Interviewer: The target is a bacterial mechanosensitive ion channel family protein: MGDFIIAGDTMGVVERLGIKSTRISSLSGEQIILSNKDLTDSRVRNFKRMGRRRVLFRLGVTYQTSLERLREIPGLIREIVGEIEDAAFDRAHFSSYGDFSLVIEVVYYVIGNDYAKYMDTQQRINFRIHEEFGRRGIEFAYPTQTLFLQKTPE

The starting minibinder is: GIYTVYVRGKPLIIDAFRGPNVIELNARQKIREEEFTEELQEEVEKALLEFLKEKYPDVDYSEYDLRVDAWPVEEDGELYAKGFVKLRRRKR

Folding the sequences together gives this model.
Amino acid sequence: MGDFIIAGDTMGVVERLGIKSTRISSLSGEQIILSNKDLTDSRVRNFKRMGRRRVLFRLGVTYQTSLERLREIPGLIREIVGEIEDAAFDRAHFSSYGDFSLVIEVVYYVIGNDYAKYMDTQQRINFRIHEEFGRRGIEFAYPTQTLFLQKTPE
Amino acid sequence: GIYTVYVRGKPLIIDAFRGPNVIELNARQKIREEEFTEELQEEVEKALLEFLKEKYPDVDYSEYDLRVDAWPVEEDGELYAKGFVKLRRRKR
């Protein structure tokens, strides 16, 4: 599950193995359903040891975050992901201005096809980001509202 | 930094990073569907290891744990062979 395969002229990542059929996500994003008989009868190249999960996640930091600190974040994330043996860093960027946040987009790969490993890896990254942001005074963004409270004169 | 080496006459683009406790190479080469094979995987991995030793000849590799890998991906309708090298400094 999650293996990259080439079966005849079909290529993609195995999303689901059923009793009679296999669902493959093609490289273009199409879902392709093949009978298990077609897979058995075709020449199949399986890259099972090559299972990789692409992970995209976003962080939001407050607009009060200084440019100096903001510039440090992509490199800091790269170092944090680098600490993890089975994580392959791809990119990190200050990607956009959100409604209440400066948005950092991060892409990395988890090496292996175990979903629990992905979850554990992302959790370790999250804990390390939380720790390092705390040390540096970088605050995560939260939804904000402006309230105008009118006091009665005393 | 960004660097280029060649595998099978085609550019393999390498993003090289060195931090205090990690050295990491992330690479990609545009490929056609039929080009990704176990042989290409080994060639990309070998090219990255050779680049690593040329770029960082002063590193005591016995102080690091090494991971090397290559796999196919599709991004924005284009197929790539991704390559990866990570050296993590051993603790104790």
């Amino acid at each position: 599950m999650g293996d990259f395969i080439i079966a005849g002229d079909t290529m993609g990542v195995v999303e689901r193995l059923g009793i009679k059929s296999t669902r493959i996500s093609s490289l273009s994003g199409e879902q392709i359903i093949l009978s298990n008989k077609d897979l058995t009868d075709s020449r199949v190249r399986n890259f099972k040891r090559m299972g990789r999960r692409r992970v995209l996640f976003r962080l939001g930091v407050t607009y009060q975050t200084s440019l100096e600190r903001l510039r440090e974040i992509p490199g800091l994330i790269r170092e944090i992901v680098g600490e993890i043996e089975d994580a392959a860093f791809d990119r990190a960027h200050f990607s956009s201005y959100g409604d209440f946040s400066l948005v950092i987009e991060v892409v990395y790969y988890v090496i292996g096809n175990d979903y629990a490993k992905y979850m554990d890896t992302q959790q370790r990254i999250n804990f390390r980001i939380h720790e390092e942001f705390g040390r540096r005074g970088i605050e995560f963004a939260y939804p904000t509202q402006t309230l105008f409270l009118q006091k009665t004169p005393e | 930094g960004i660097y280029t080496v060649y595998v099978r006459g085609k550019p393999l683009i390498i993003d090289a990073f060195r931090g205090p406790n990690v050295i990491e190479l992330n690479a990609r080469q545009k490929i056609r569907e039929e080009e990704f094979t176990e042989e290409l995987q080994e060639e990309v991995e070998k090219a990255l290891l050779e680049f690593l030793k040329e770029k960082y000849p002063d590193v005591d590799y016995s102080e690091y744990d090494l991971r090397v890998d290559a796999w196919p991906v599709e991004e924005d309708g284009e197929l790539y062979a991704k390559g990866f090298v990570k050296l993590r400094r051993r603790k104790r």

All structures and binding outcomes here are computed, not measured.

The first replacement is F17Q, in binder strand 2, where phenylalanine rests against target R78 and E79. Should this mutant bind worse than the starting design?

Designer: Yes, it is predicted to bind worse, and no reliable pose emerges. Glutamine probably cannot cover those side chains' carbon stretches as the ring does. F17 stays.

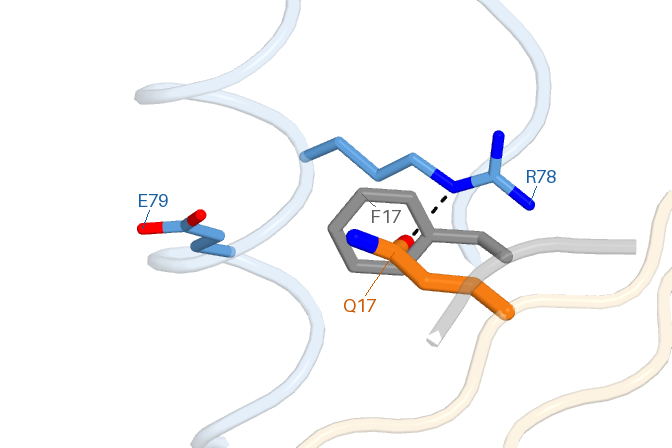
F17Q beside target R78 and E79, with the old side chain gray, the new one orange and target residues blue. Dashes in these pictures mark polar contacts in a single prediction; the discussion ignores those that don't recur across predictions.

Interviewer: Any binding benefit from F17D+N26L? Besides that ring, it replaces a strand 3 asparagine that hydrogen-bonds to the backbone of target F89.

Designer: None. It's a large predicted liability, with no dependable pose. Aspartate may repel target E79, and leucine's side chain cannot hydrogen-bond, but their effects can't be separated.

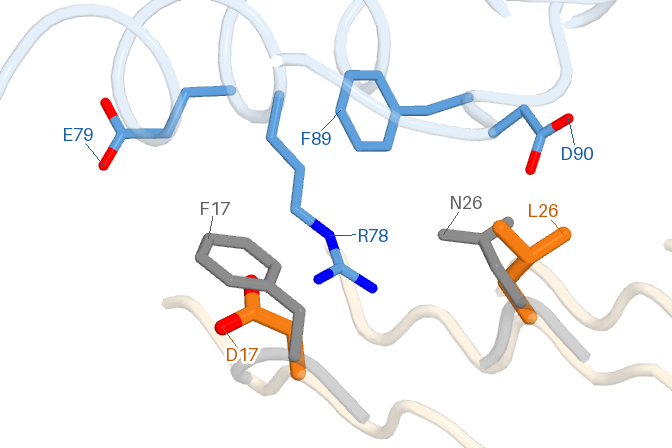
F17D+N26L with target R78, E79, F89 and D90.

Interviewer: Binder E74, in strand 4, grazes target L27, while F84, in strand 5, lies against target A88 and I111. Does E74R+F84K undermine the running best?

Designer: Yes, severely in the prediction, leaving the pose uncertain. Putting lysine on a nonpolar patch is a plausible cause, though E74R may contribute. Both are dropped.

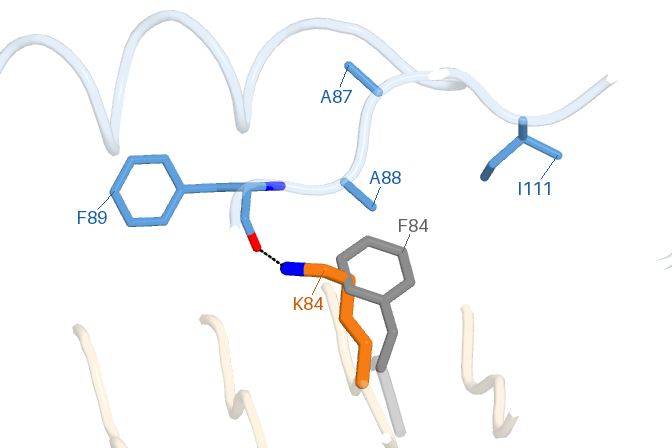
F84K with target A87, A88, F89 and I111.

Interviewer: In binder strand 4, R67 forms salt bridges with target E85 and D86. Should R67K bind worse?

Designer: No, it is predicted to bind better and becomes the running best. Lysine keeps the D86 bridge and leans on E85. Binder W71, F84 and K86 gain contacts with target I111, A87 and E85, respectively. A slimmer cation may let the sheet settle closer.

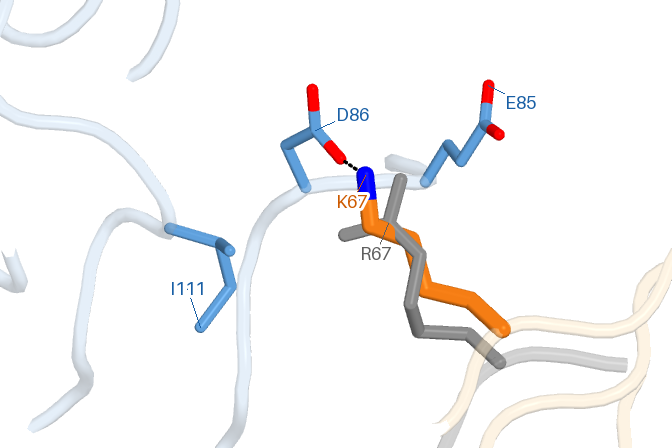
R67K with target E85, D86 and I111.

Interviewer: Any benefit from V85A, at a strand 5 position with no lasting target contact?

Designer: No predicted benefit, no harm, so it is set aside. Alanine makes no lasting contact either. Binder N26 gains a hydrogen bond to target R78 while binder K86 leaves target E85, perhaps an even trade.

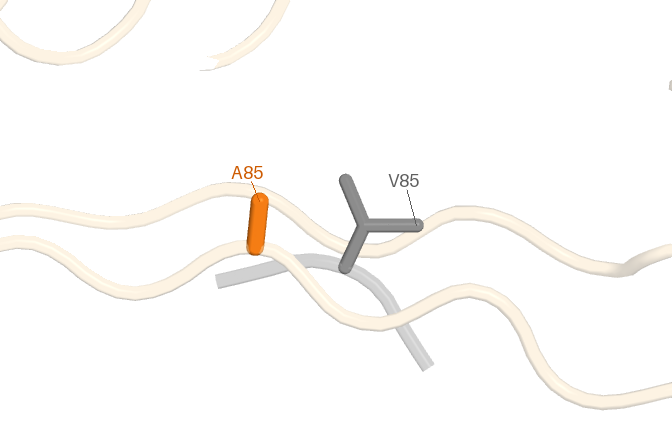
V85A, with no target residue near enough to draw.

Interviewer: Binder A16, in strand 2, also lacks a steady partner. Does A16D undermine binding?

Designer: No, it keeps pace in the prediction, but isn't adopted. Aspartate only brushes target R78, probably too lightly to matter, and binder N26 again bonds to that arginine.

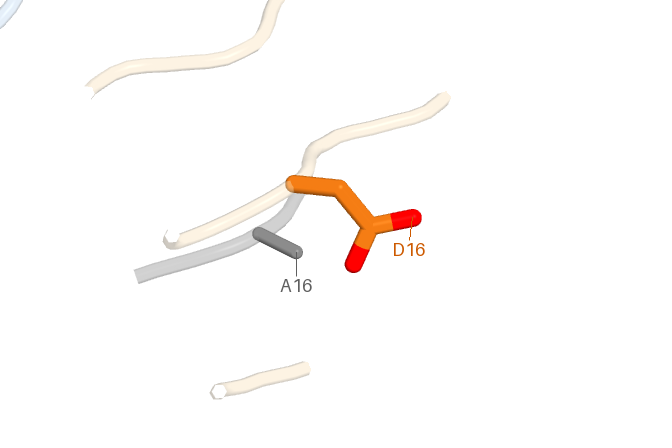
A16D, with no target residue close enough to show.

Interviewer: A27G+V85A changes strands 3 and 5, where neither old residue steadily touches the target. Should it bind worse?

Designer: No, better binding is predicted, and both join the running best. Neither new residue engages the target, but binder D15 and N21 gain backbone hydrogen bonds to target R78 and E79, and binder V22 meets E79 too. Binder F84 and K86 lose some contacts. Since V85A alone is neutral, glycine seems to matter, alone or with it, perhaps by letting the strands adjust.

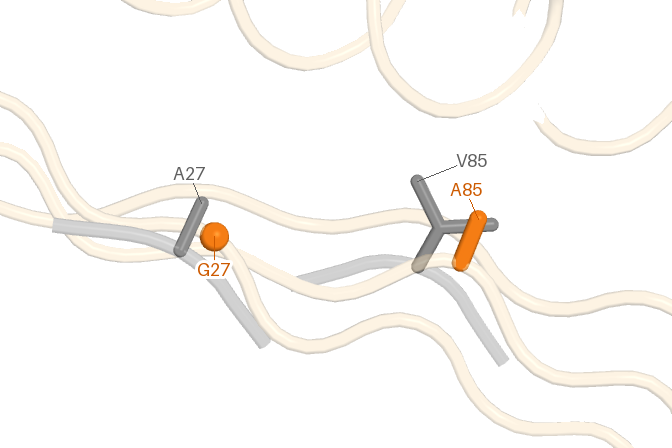
A27G+V85A, with no target residue within drawing range.

Interviewer: Binder E24, in strand 3, hydrogen-bonds to target F89's backbone, and loop residue E33 touches target I6. Any benefit from E24L+E33K?

Designer: Neither benefit nor harm is expected, so neither is kept. Leucine lies against target R78, G82 and F89; lysine bonds to target D9's backbone and touches M11. Binder K67 and E75 lose salt bridges, possibly cancelling those gains.

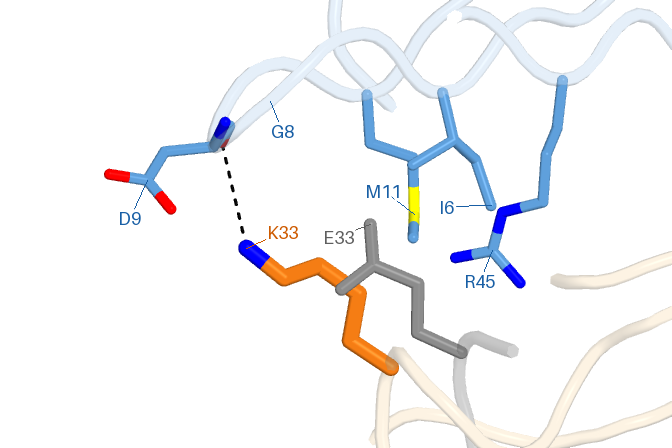
E33K with target I6, D9, M11 and R45.

Interviewer: F17L+K67L replaces the ring on target R78 and E79 and the lysine on target E85 and D86. Does it undermine the running best?

Designer: Yes, predicted binding falls sharply. Binder L17 touches only R78, and L67 meets target D86 and I111 without a salt bridge. Binder N21 and V22 also lose target E79. Losing the ring, the charge or both could be responsible.

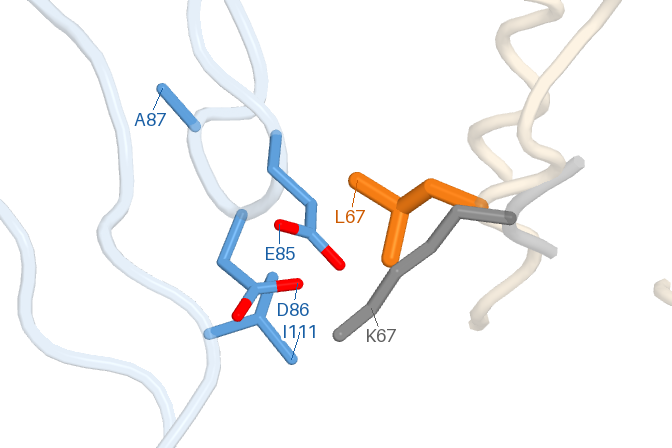
K67L, with the old binder overlaid on the new pose, beside target E85, D86, A87 and I111.

Interviewer: Binder V68, in strand 4, has no persistent target contact. Should V68T bind worse?

Designer: No, it is expected to bind better and enters the running best. Threonine has no steady partner either, so the contacts don't explain the gain.

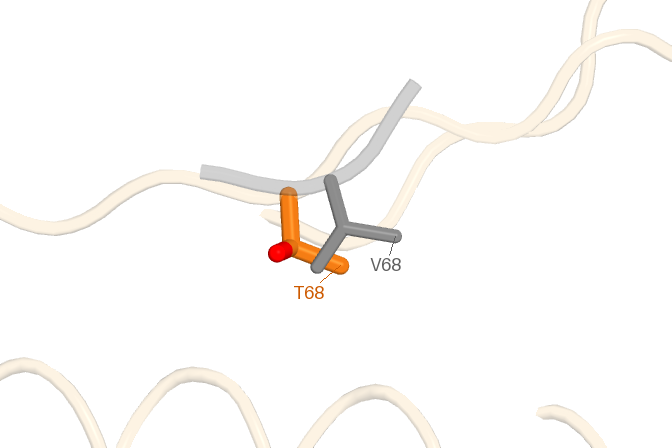
V68T, with no target residue near enough to draw.

Interviewer: Any benefit from L79Y, in strand 5, where leucine skims target L27?

Designer: No benefit and no harm are predicted. Tyrosine makes no lasting contact, suggesting a peripheral position. L79 stays.

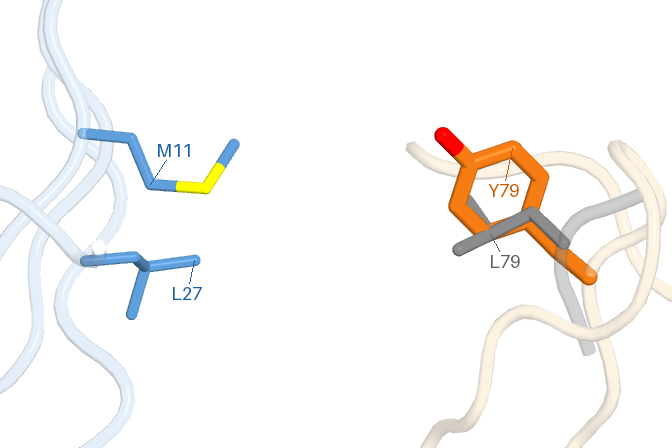
L79Y with target M11 and L27.

Interviewer: Does E74F, replacing the glutamate that grazes target L27, undermine the running best?

Designer: No, modelled binding keeps pace. The ring settles on L27, apparently adding too little to matter, and isn't retained.

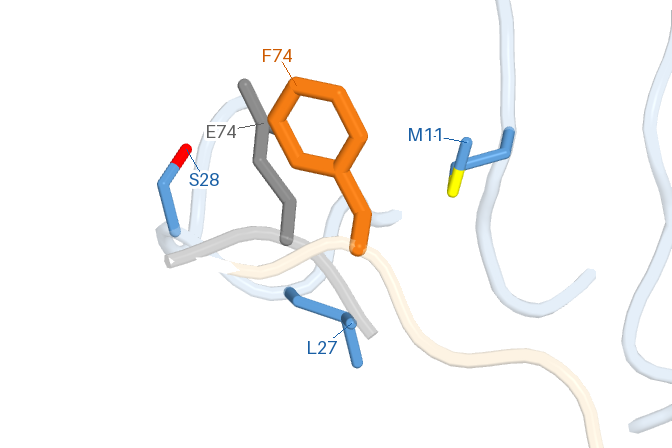
E74F with target M11, L27 and S28.

Interviewer: Should E74L, at that same light contact, bind worse?

Designer: No, about the same is predicted. Leucine reaches target M11 instead. Nonpolar contact seems to earn little here, so E74 remains.

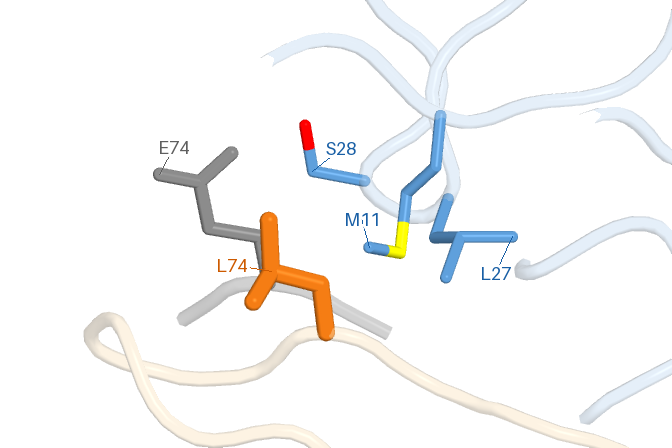
E74L with target M11, L27 and S28.

Interviewer: Binder D69, in strand 4, forms a salt bridge with target R52 and touches I111. Any benefit from D69W?

Designer: None predicted, and no harm. Tryptophan lies against target R49, M50 and I111, while binder E45 pairs with R49, plausibly offsetting the lost bridge. D69 stays.

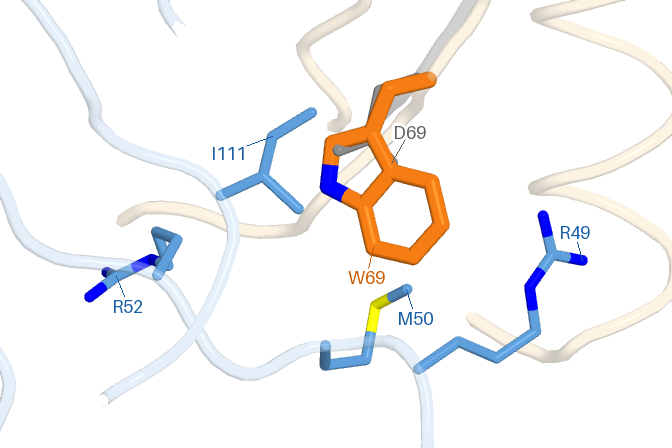
D69W with target R49, M50, R52 and I111.

Interviewer: Binder loop residue F36 rests on target I6 and F47. Does F36M undermine binding?

Designer: No, it holds level in the prediction, without being adopted. Methionine touches target F4, I6 and M11, and binder E38 picks up target F47. This patch appears to accept either nonpolar shape.

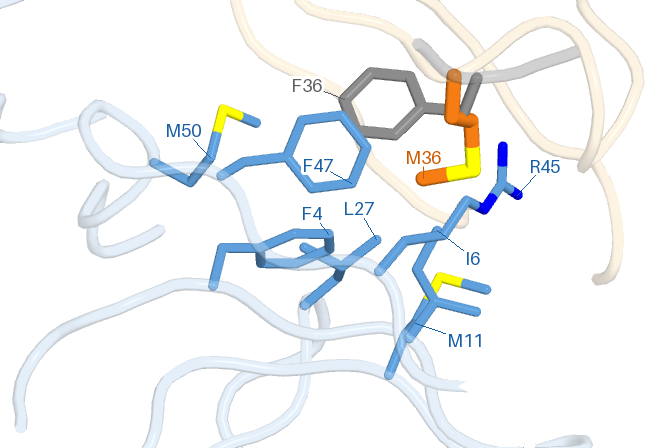
F36M with target F4, I6, M11 and F47.

Interviewer: Binder N26 now hydrogen-bonds to target R78 and the backbone of F89. Should N26W bind worse than the running best?

Designer: Yes, worse binding is predicted. Tryptophan presses against target A88 and F89 but makes neither bond, and binder E24 and K82 lose hydrogen bonds too. Bulk seems a poor substitute for that polar fit.

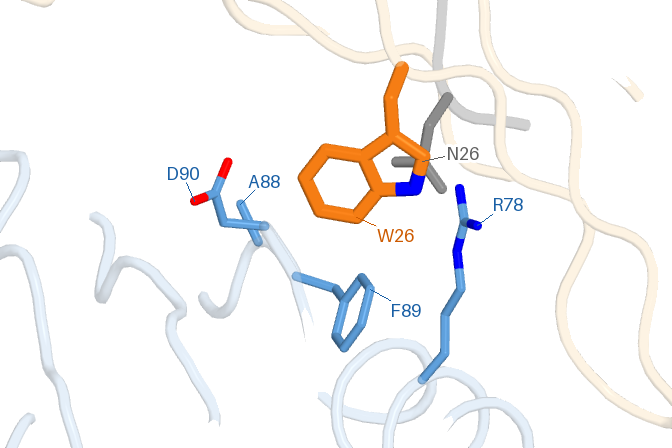
N26W with target R78, A88, F89 and D90.

Interviewer: Which design comes out best overall?

Designer: A27G+R67K+V68T+V85A, predicted to bind far better than the start, with a confidently modelled interface: GIYTVYVRGKPLIIDAFRGPNVIELNGRQKIREEEFTEELQEEVEKALLEFLKEKYPDVDYSEYDLKTDAWPVEEDGELYAKGFAKLRRRKR

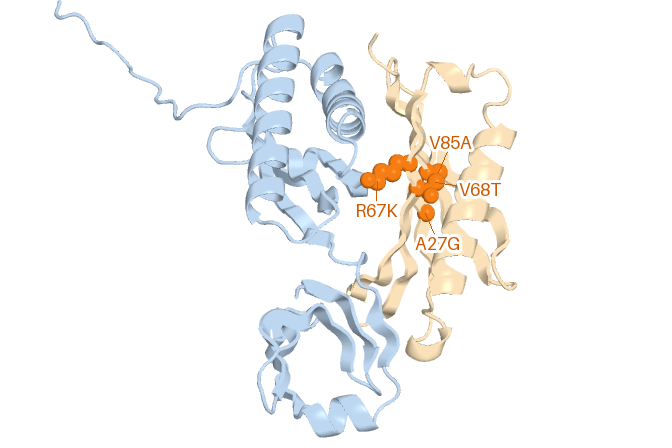
The final complex, target pale blue and binder pale orange, with side chains that differ from the start as orange spheres.

Interviewer: What does this target want from a binder?

Designer: The predictions favor an aromatic ring at binder position 17 against target R78 and E79, a small hydrogen-bonding side chain at 26 for target R78 and F89, and lysine over arginine at 67 beside target E85 and D86. Away from direct contact, they favor threonine at 68 and glycine at 27 alongside alanine at 85.

Binder W71 and F84 cover target A88, Y109 and I111, while binder D15, E75, K82 and R88 supply salt bridges, though none is replaced alone. Position 36 accepts phenylalanine or methionine, and 69, 74 and 79 tolerate aromatic rings without predicted gain.

The predictions argue against glutamine at 17, tryptophan at 26, and the pairs F17D+N26L, F17L+K67L and E74R+F84K, each of which removes an interface phenylalanine.